Researcher: A loop phenylalanine presents its ring at this site on phenylethanolamine N-methyltransferase, the target of a 65-residue minibinder.

The target sequence is: MPPAAPREPWQEKEQRLRGRLRRILPIDVHLADPLGAPLHPPADALLSTFCLEAVSPDRAAFGRALVNVGSMLRPGGHALLLGALGESFYLAGAARLPVVPLDEDGVRGALSDAGFTLRDFRSYAMPPALRTGVDDVDGVFFVHAQKPLEG

The starting binder is: MKKKYRLLILVDYQVLKSGVRSPINSRFLRFLRELAKDPVEEEERSGEVGPRAYALEFEFDDDDN

This is the structural model for those sequences.
Amino acid sequence: MPPAAPREPWQEKEQRLRGRLRRILPIDVHLADPLGAPLHPPADALLSTFCLEAVSPDRAAFGRALVNVGSMLRPGGHALLLGALGESFYLAGAARLPVVPLDEDGVRGALSDAGFTLRDFRSYAMPPALRTGVDDVDGVFFVHAQKPLEG
Amino acid sequence: MKKKYRLLILVDYQVLKSGVRSPINSRFLRFLRELAKDPVEEEERSGEVGPRAYALEFEFDDDDN
């Protein structure tokens, strides 16, 4: 196969990430042991993008999910969360999938209740020009949260 | 011995199945779907009630960029 044109920066990042994948594990974030057993060693970082609000039936379940995924992080570990604000559904092909509507105070409160230190919180309203009818999202949030050190 | 860093990326099952999660970066989600294609297809073929999400576990050395 001949060499391709120079790769874009994102293609280089994807290739590196592909080479670092070790396991693909089923997870239920609403269990106290989300992987079915403690993770050894625990993770240094966790990234979740538009996941926890989509798998949680209500705000209390979203809060429990934060506690549970926090148990997989080492002390001082980092959680990076991207999620939807005010979203109640999205379309995936023919499926209409429920989402728990969250607001900023709810997300902040759930993180605090789960014992995280909030390092950064950003939110952005969805511009009308980007609305496509495949969801009812009002905005998006970005969170950098850190599990406290032991002690 | 080099220190290793462990990253978990959480992705919901419906996103891995369909490759779609409005309103966000669909290229990244398609990439994650591609990585998890085999276990998702195995679960669909088995007909069992599957998990709501998957964790993709990555491991890096100190000098990874």

Modeller: That is target F50. Nearby, two binder strands pair with target strands. Every structure and binding effect here is inferred by computation, not observed. Mutations alter the parent, the best binder so far.

Researcher: Should I prioritize R21K, P23G and L56F? Binder R21 and P23 touch target F50, and binder L56 meets target L21.

Modeller: No particular reason; predicted binding is unchanged, so the parent stays. The phenylalanine adds target I24, but lysine loses the salt bridge to target E53 and glycine makes little contact. These effects may cancel.

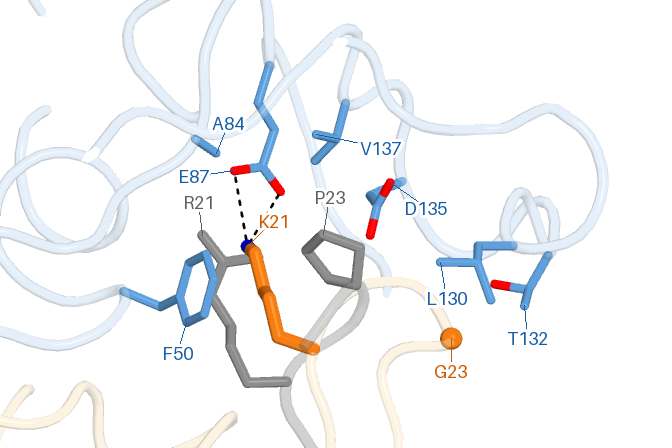
R21K and P23G near target F50, E87 and L130, with old side chains gray, new ones orange and target residues blue. Dashes in these pictures mark polar contacts in a single prediction; some don't hold up in repeat predictions, and the text doesn't count them.

Researcher: Is Y5D with R52E likely to gain or lose affinity? The tyrosine touches target D44; the arginine hydrogen-bonds to target A54's backbone.

Modeller: Likely neither; predicted affinity holds. The new acids approach like charges at target D44 and D28, perhaps offset by a hydrogen bond to target H30.

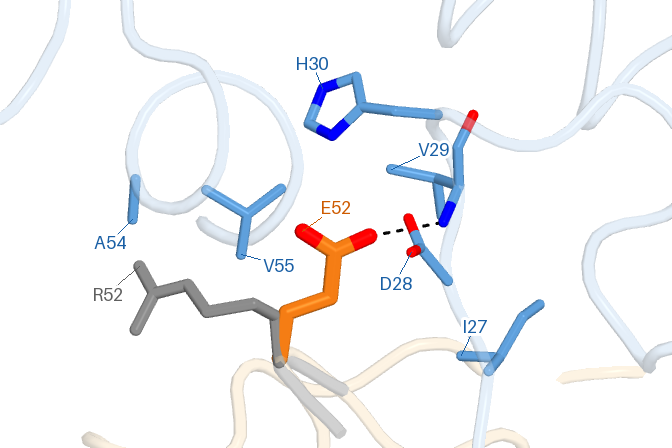
R52E near target D28, H30 and V55.

Researcher: Gain, loss or no change from R21K with P23Y? The arginine pairs with target E53 and E87; the proline touches target F50 and M126.

Modeller: A predicted gain, and this becomes the parent. Lysine bridges target E87 and D135, while tyrosine lies against target M126 and L130 and hydrogen-bonds to D135. Its ring and hydroxyl plausibly suit this mixed surface, though neither mutation is isolated.

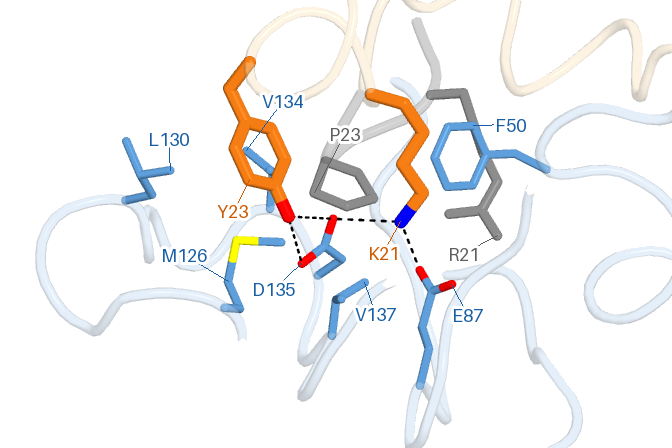
R21K and P23Y near target E87, M126 and D135.

Researcher: Should I prioritize R6M with A55L? Both positions pair with target backbone, and the arginine also hydrogen-bonds to target P41.

Modeller: No; predicted binding falls sharply. The binder cannot be placed reliably, so its contacts are unknown. A lost hydrogen bond or crowding by leucine could be responsible.

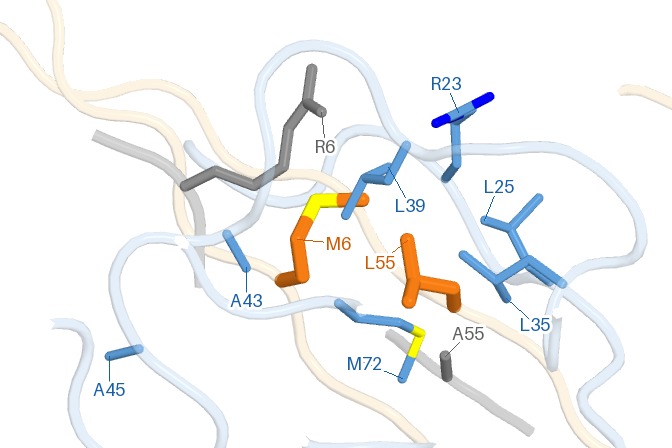
R6M and A55L overlaid on the parent's pose, near target L25, L39 and A43.

Researcher: Assess L8V with Y54R. The leucine touches target L39, A43 and M72; the tyrosine spans target I24 to P26.

Modeller: It is predicted to lose affinity. Valine keeps the strand pairing but trades those three partners for target L46, and arginine loses target L25. Reduced nonpolar contact is a likely cause.

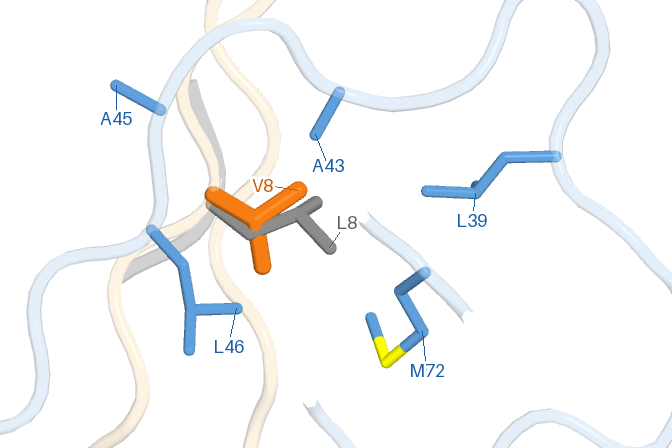
L8V near target L39, L46 and M72.

Researcher: Gain, loss or no change from K21N with L56F? The lysine bridges target E87 and D135; the leucine touches target L21.

Modeller: A predicted loss. Phenylalanine again reaches target I24, but asparagine holds no lasting contact, suggesting the salt bridges matter.

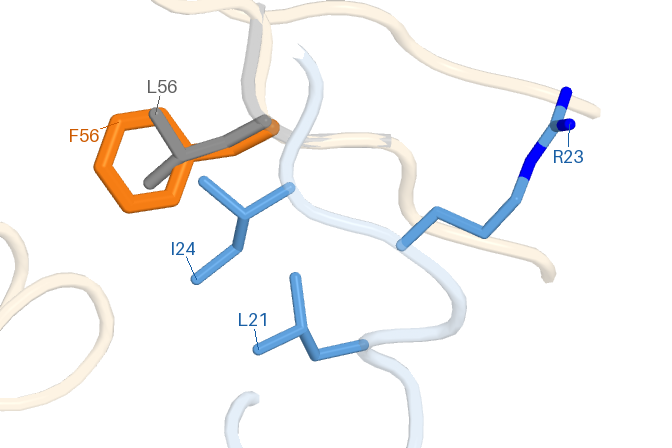
L56F near target L21, R23 and I24.

Researcher: Should I prioritize F28L, P39I and L56F? The old residues touch target L47, I24 and L21, respectively.

Modeller: Yes; predicted binding rises, and this becomes the parent. Binder L28 meets target T49, binder I39 and F56 share target I24, and binder D12 gains a backbone hydrogen bond with target F50. The three may improve the fit together; none earns sole credit.

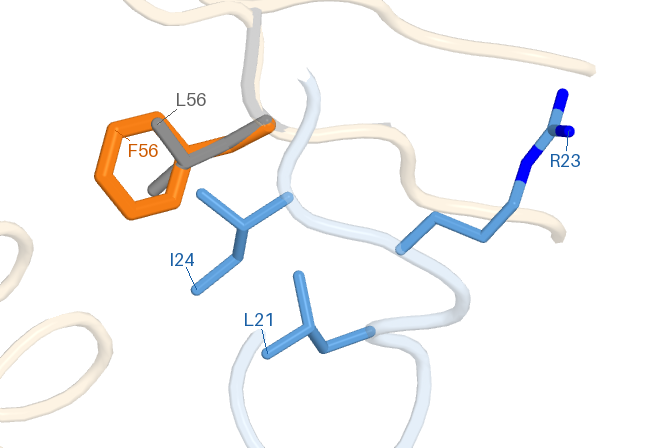
L56F beside target L21 and I24.

Researcher: Assess R6K, E43N and R52K. The arginines hydrogen-bond to the backbone of target P41 and A54; the glutamate has no regular partner.

Modeller: Predicted affinity holds, and the parent stays. Binder K6 keeps its bond, which may help, while binder K52 retains only contact with target V55.

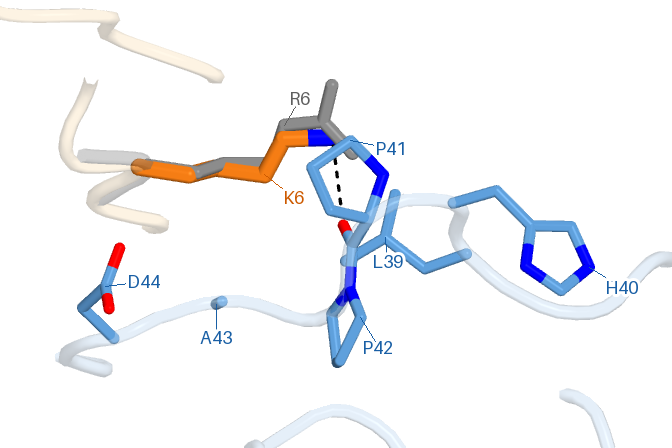
R6K near target L39, P41 and D44.

Researcher: Gain, loss or no change from L10F, L35Y and R52E?

Modeller: Binder L10 sits among target I27, L46, S48 and V69; the other two touch target L21 and V55, respectively. A large loss is predicted. Phenylalanine adds target C51 and L52, tyrosine bonds to target R18's backbone, and glutamate loses the target A54 bond. Since R52E was tolerated earlier, crowding by the rings seems likelier.

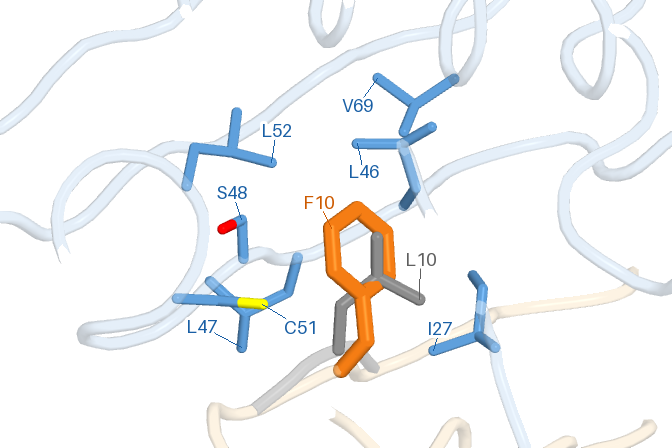
L10F among target I27, L46, C51 and V69.

Researcher: Should I prioritize V11S, I24Y and R52Y? Valine touches target T49, isoleucine target F50, M126 and V140, and arginine target A54 and V55.

Modeller: No; predicted binding falls steeply. Binder Y24 loses target M126 and V140, and the other two only graze the surface. Poorer hydrophobic fit may explain it.

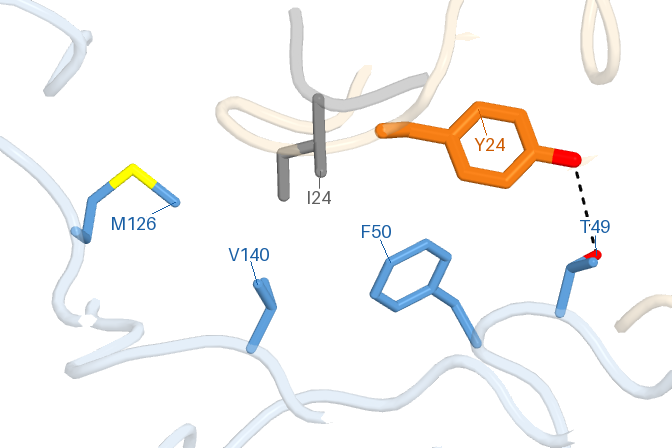
I24Y near target T49, F50, M126 and V140.

Researcher: Assess Y5E, I24V and F56D. Tyrosine touches target D44, isoleucine the target F50 patch, and phenylalanine target L21 and I24.

Modeller: It is expected to lose much affinity. Glutamate stays by target D44, valine swaps target M126 for L82, and aspartate scarcely reaches its neighbors. A charge probably suits that greasy spot poorly, though the effects are not separated.

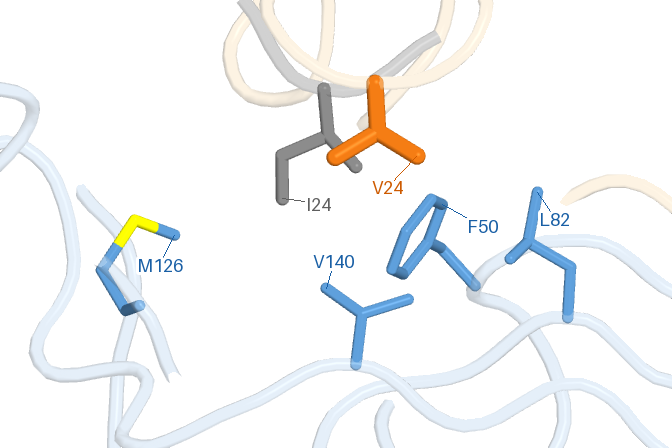
I24V near target F50, L82 and V140.

Researcher: Gain, loss or no change from S18H with R52K? Serine touches target A92; arginine bonds to target A54.

Modeller: A predicted loss. Histidine keeps its partner, but the target A54 bond disappears, as does binder D12's backbone bond. Both also vanished in a neutral variant, so the cause is unclear.

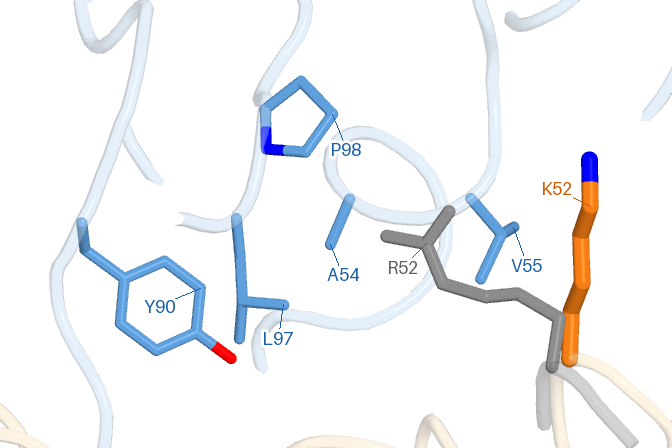
R52K near target A54 and V55.

Researcher: Should I prioritize just R6K and R52K, replacing the arginines bonded to target P41 and A54?

Modeller: No; predicted binding falls. Binder K6 lies near positive target R23, and binder K52 loses its bond. Both also happened in the neutral variant with E43N, so the contacts don't explain the difference.

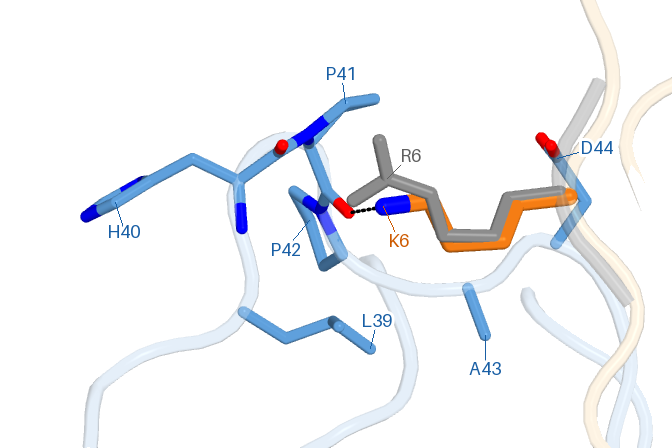
R6K near target H40, P41 and D44.

Researcher: Assess L8G with A53I. Leucine rests against target L39, A43 and M72; alanine pairs with target I27's backbone.

Modeller: It is predicted to lose affinity. Isoleucine adds contacts including target V29, C51 and V55, but glycine keeps only backbone bonds. An emptied pocket or a floppier strand may be the cost.

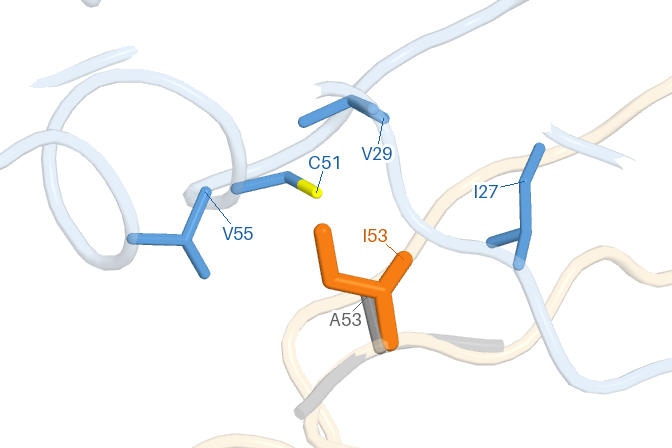
A53I among target I27, V29, C51 and V55.

Researcher: Gain, loss or no change from K3R with K4Q? Only the second lysine even brushes the target, at D44.

Modeller: No change is predicted. Neither gains a contact, probably because both lie at the interface's fringe.

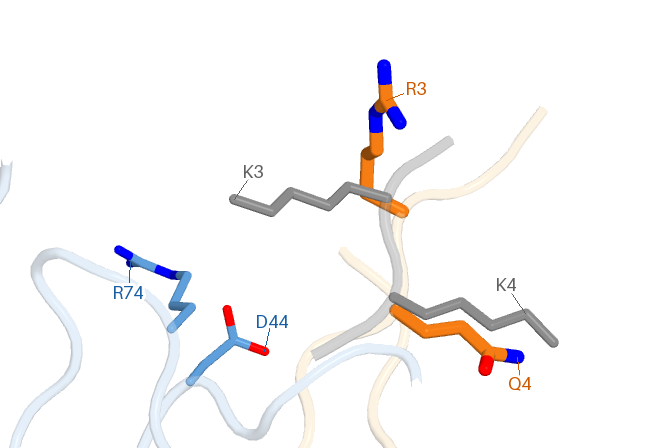
K3R and K4Q with target D44 and R74.

Researcher: Should I prioritize L7K, K21I and Y23N? Leucine touches target A45, and lysine and tyrosine both engage target D135.

Modeller: No; predicted binding falls. All three replacements make only glancing contact, and the missing salt bridges and hydrogen bond likely contribute.

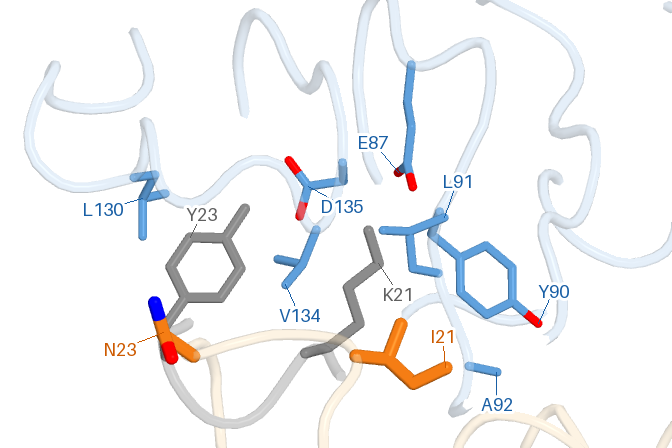
K21I and Y23N near target E87, L130 and D135.

Researcher: Assess L7M with I39F. The old residues touch target A45 and I24, respectively.

Modeller: It is expected to lose affinity. Methionine keeps its partner, while phenylalanine loses target I24, perhaps because the ring fits poorly there.

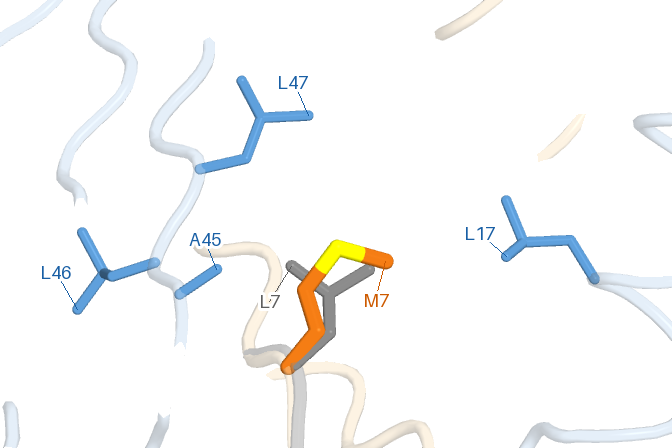
L7M near target A45, L46 and L47.

Researcher: Gain, loss or no change from Y5R, R6Y and F58I?

Modeller: Tyrosine touches target D44, arginine target L39, P41 and A43, and phenylalanine target L17, R20 and L21. A large loss is predicted. Binder R5 gains a salt bridge and binder I58 keeps its partners, but binder Y6 loses target L39, A43 and the P41 hydrogen bond while reaching target R22. That shift, or the smaller side chain at binder position 58, may be responsible.

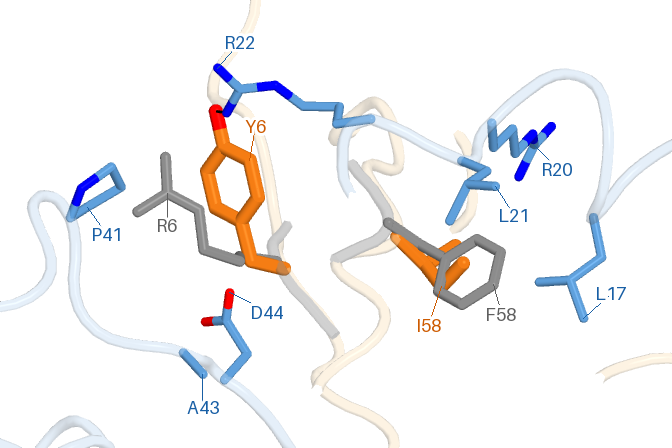
R6Y and F58I near target L17, L21, R22 and P41.

Researcher: Should I prioritize P51E, A53L and Y54W? The old residues line the target strand from I24 to I27.

Modeller: No; predicted binding falls. Those contacts persist and leucine adds target V29, C51 and V55, yet binder L10, V11 and D12 each lose a contact. Extra bulk may displace their strand.

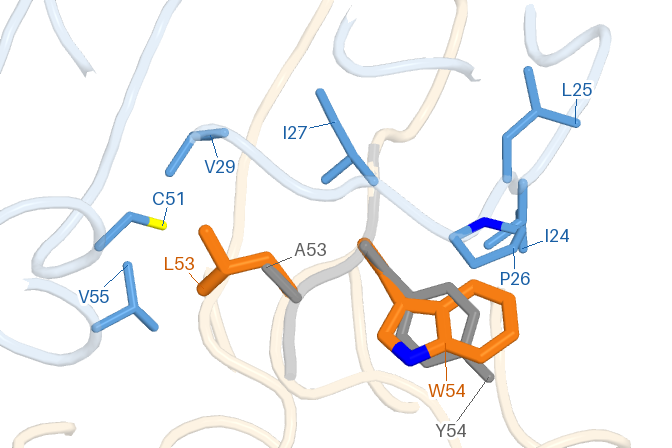
A53L and Y54W near target I24, P26, V29 and V55.

Researcher: Which design is best overall?

Modeller: The one carrying R21K, P23Y, F28L, P39I and L56F. It is predicted to bind far better than the start, with a confidently modelled interface.

Its sequence is: MKKKYRLLILVDYQVLKSGVKSYINSRLLRFLRELAKDIVEEEERSGEVGPRAYAFEFEFDDDDN

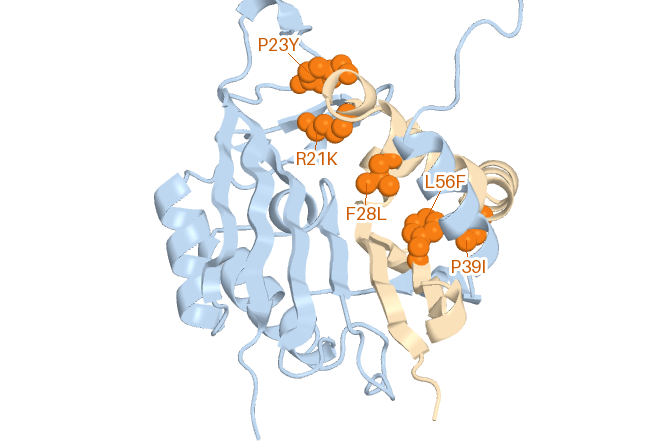
The final complex, target pale blue and binder pale orange, with mutated side chains as orange spheres.

Researcher: What does this target want from a binder?

Modeller: The predictions favor two strands paired with the target's, with binder leucines at 8 and 10, alanines at 53 and 55, phenylalanines at 56 and 58, and arginine at 6. Around target F50, they favor a positive residue at binder 21 for the nearby acids, tyrosine at 23 and isoleucine at 24. Binder L28 and I39 are favored together with F56.

They disfavor variants that shrink binder 8, enlarge 10, 53 or 55, remove the charge at 21 or put an acid at 56, although each of these came with other mutations. Extra contacts alone do not ensure better predicted binding.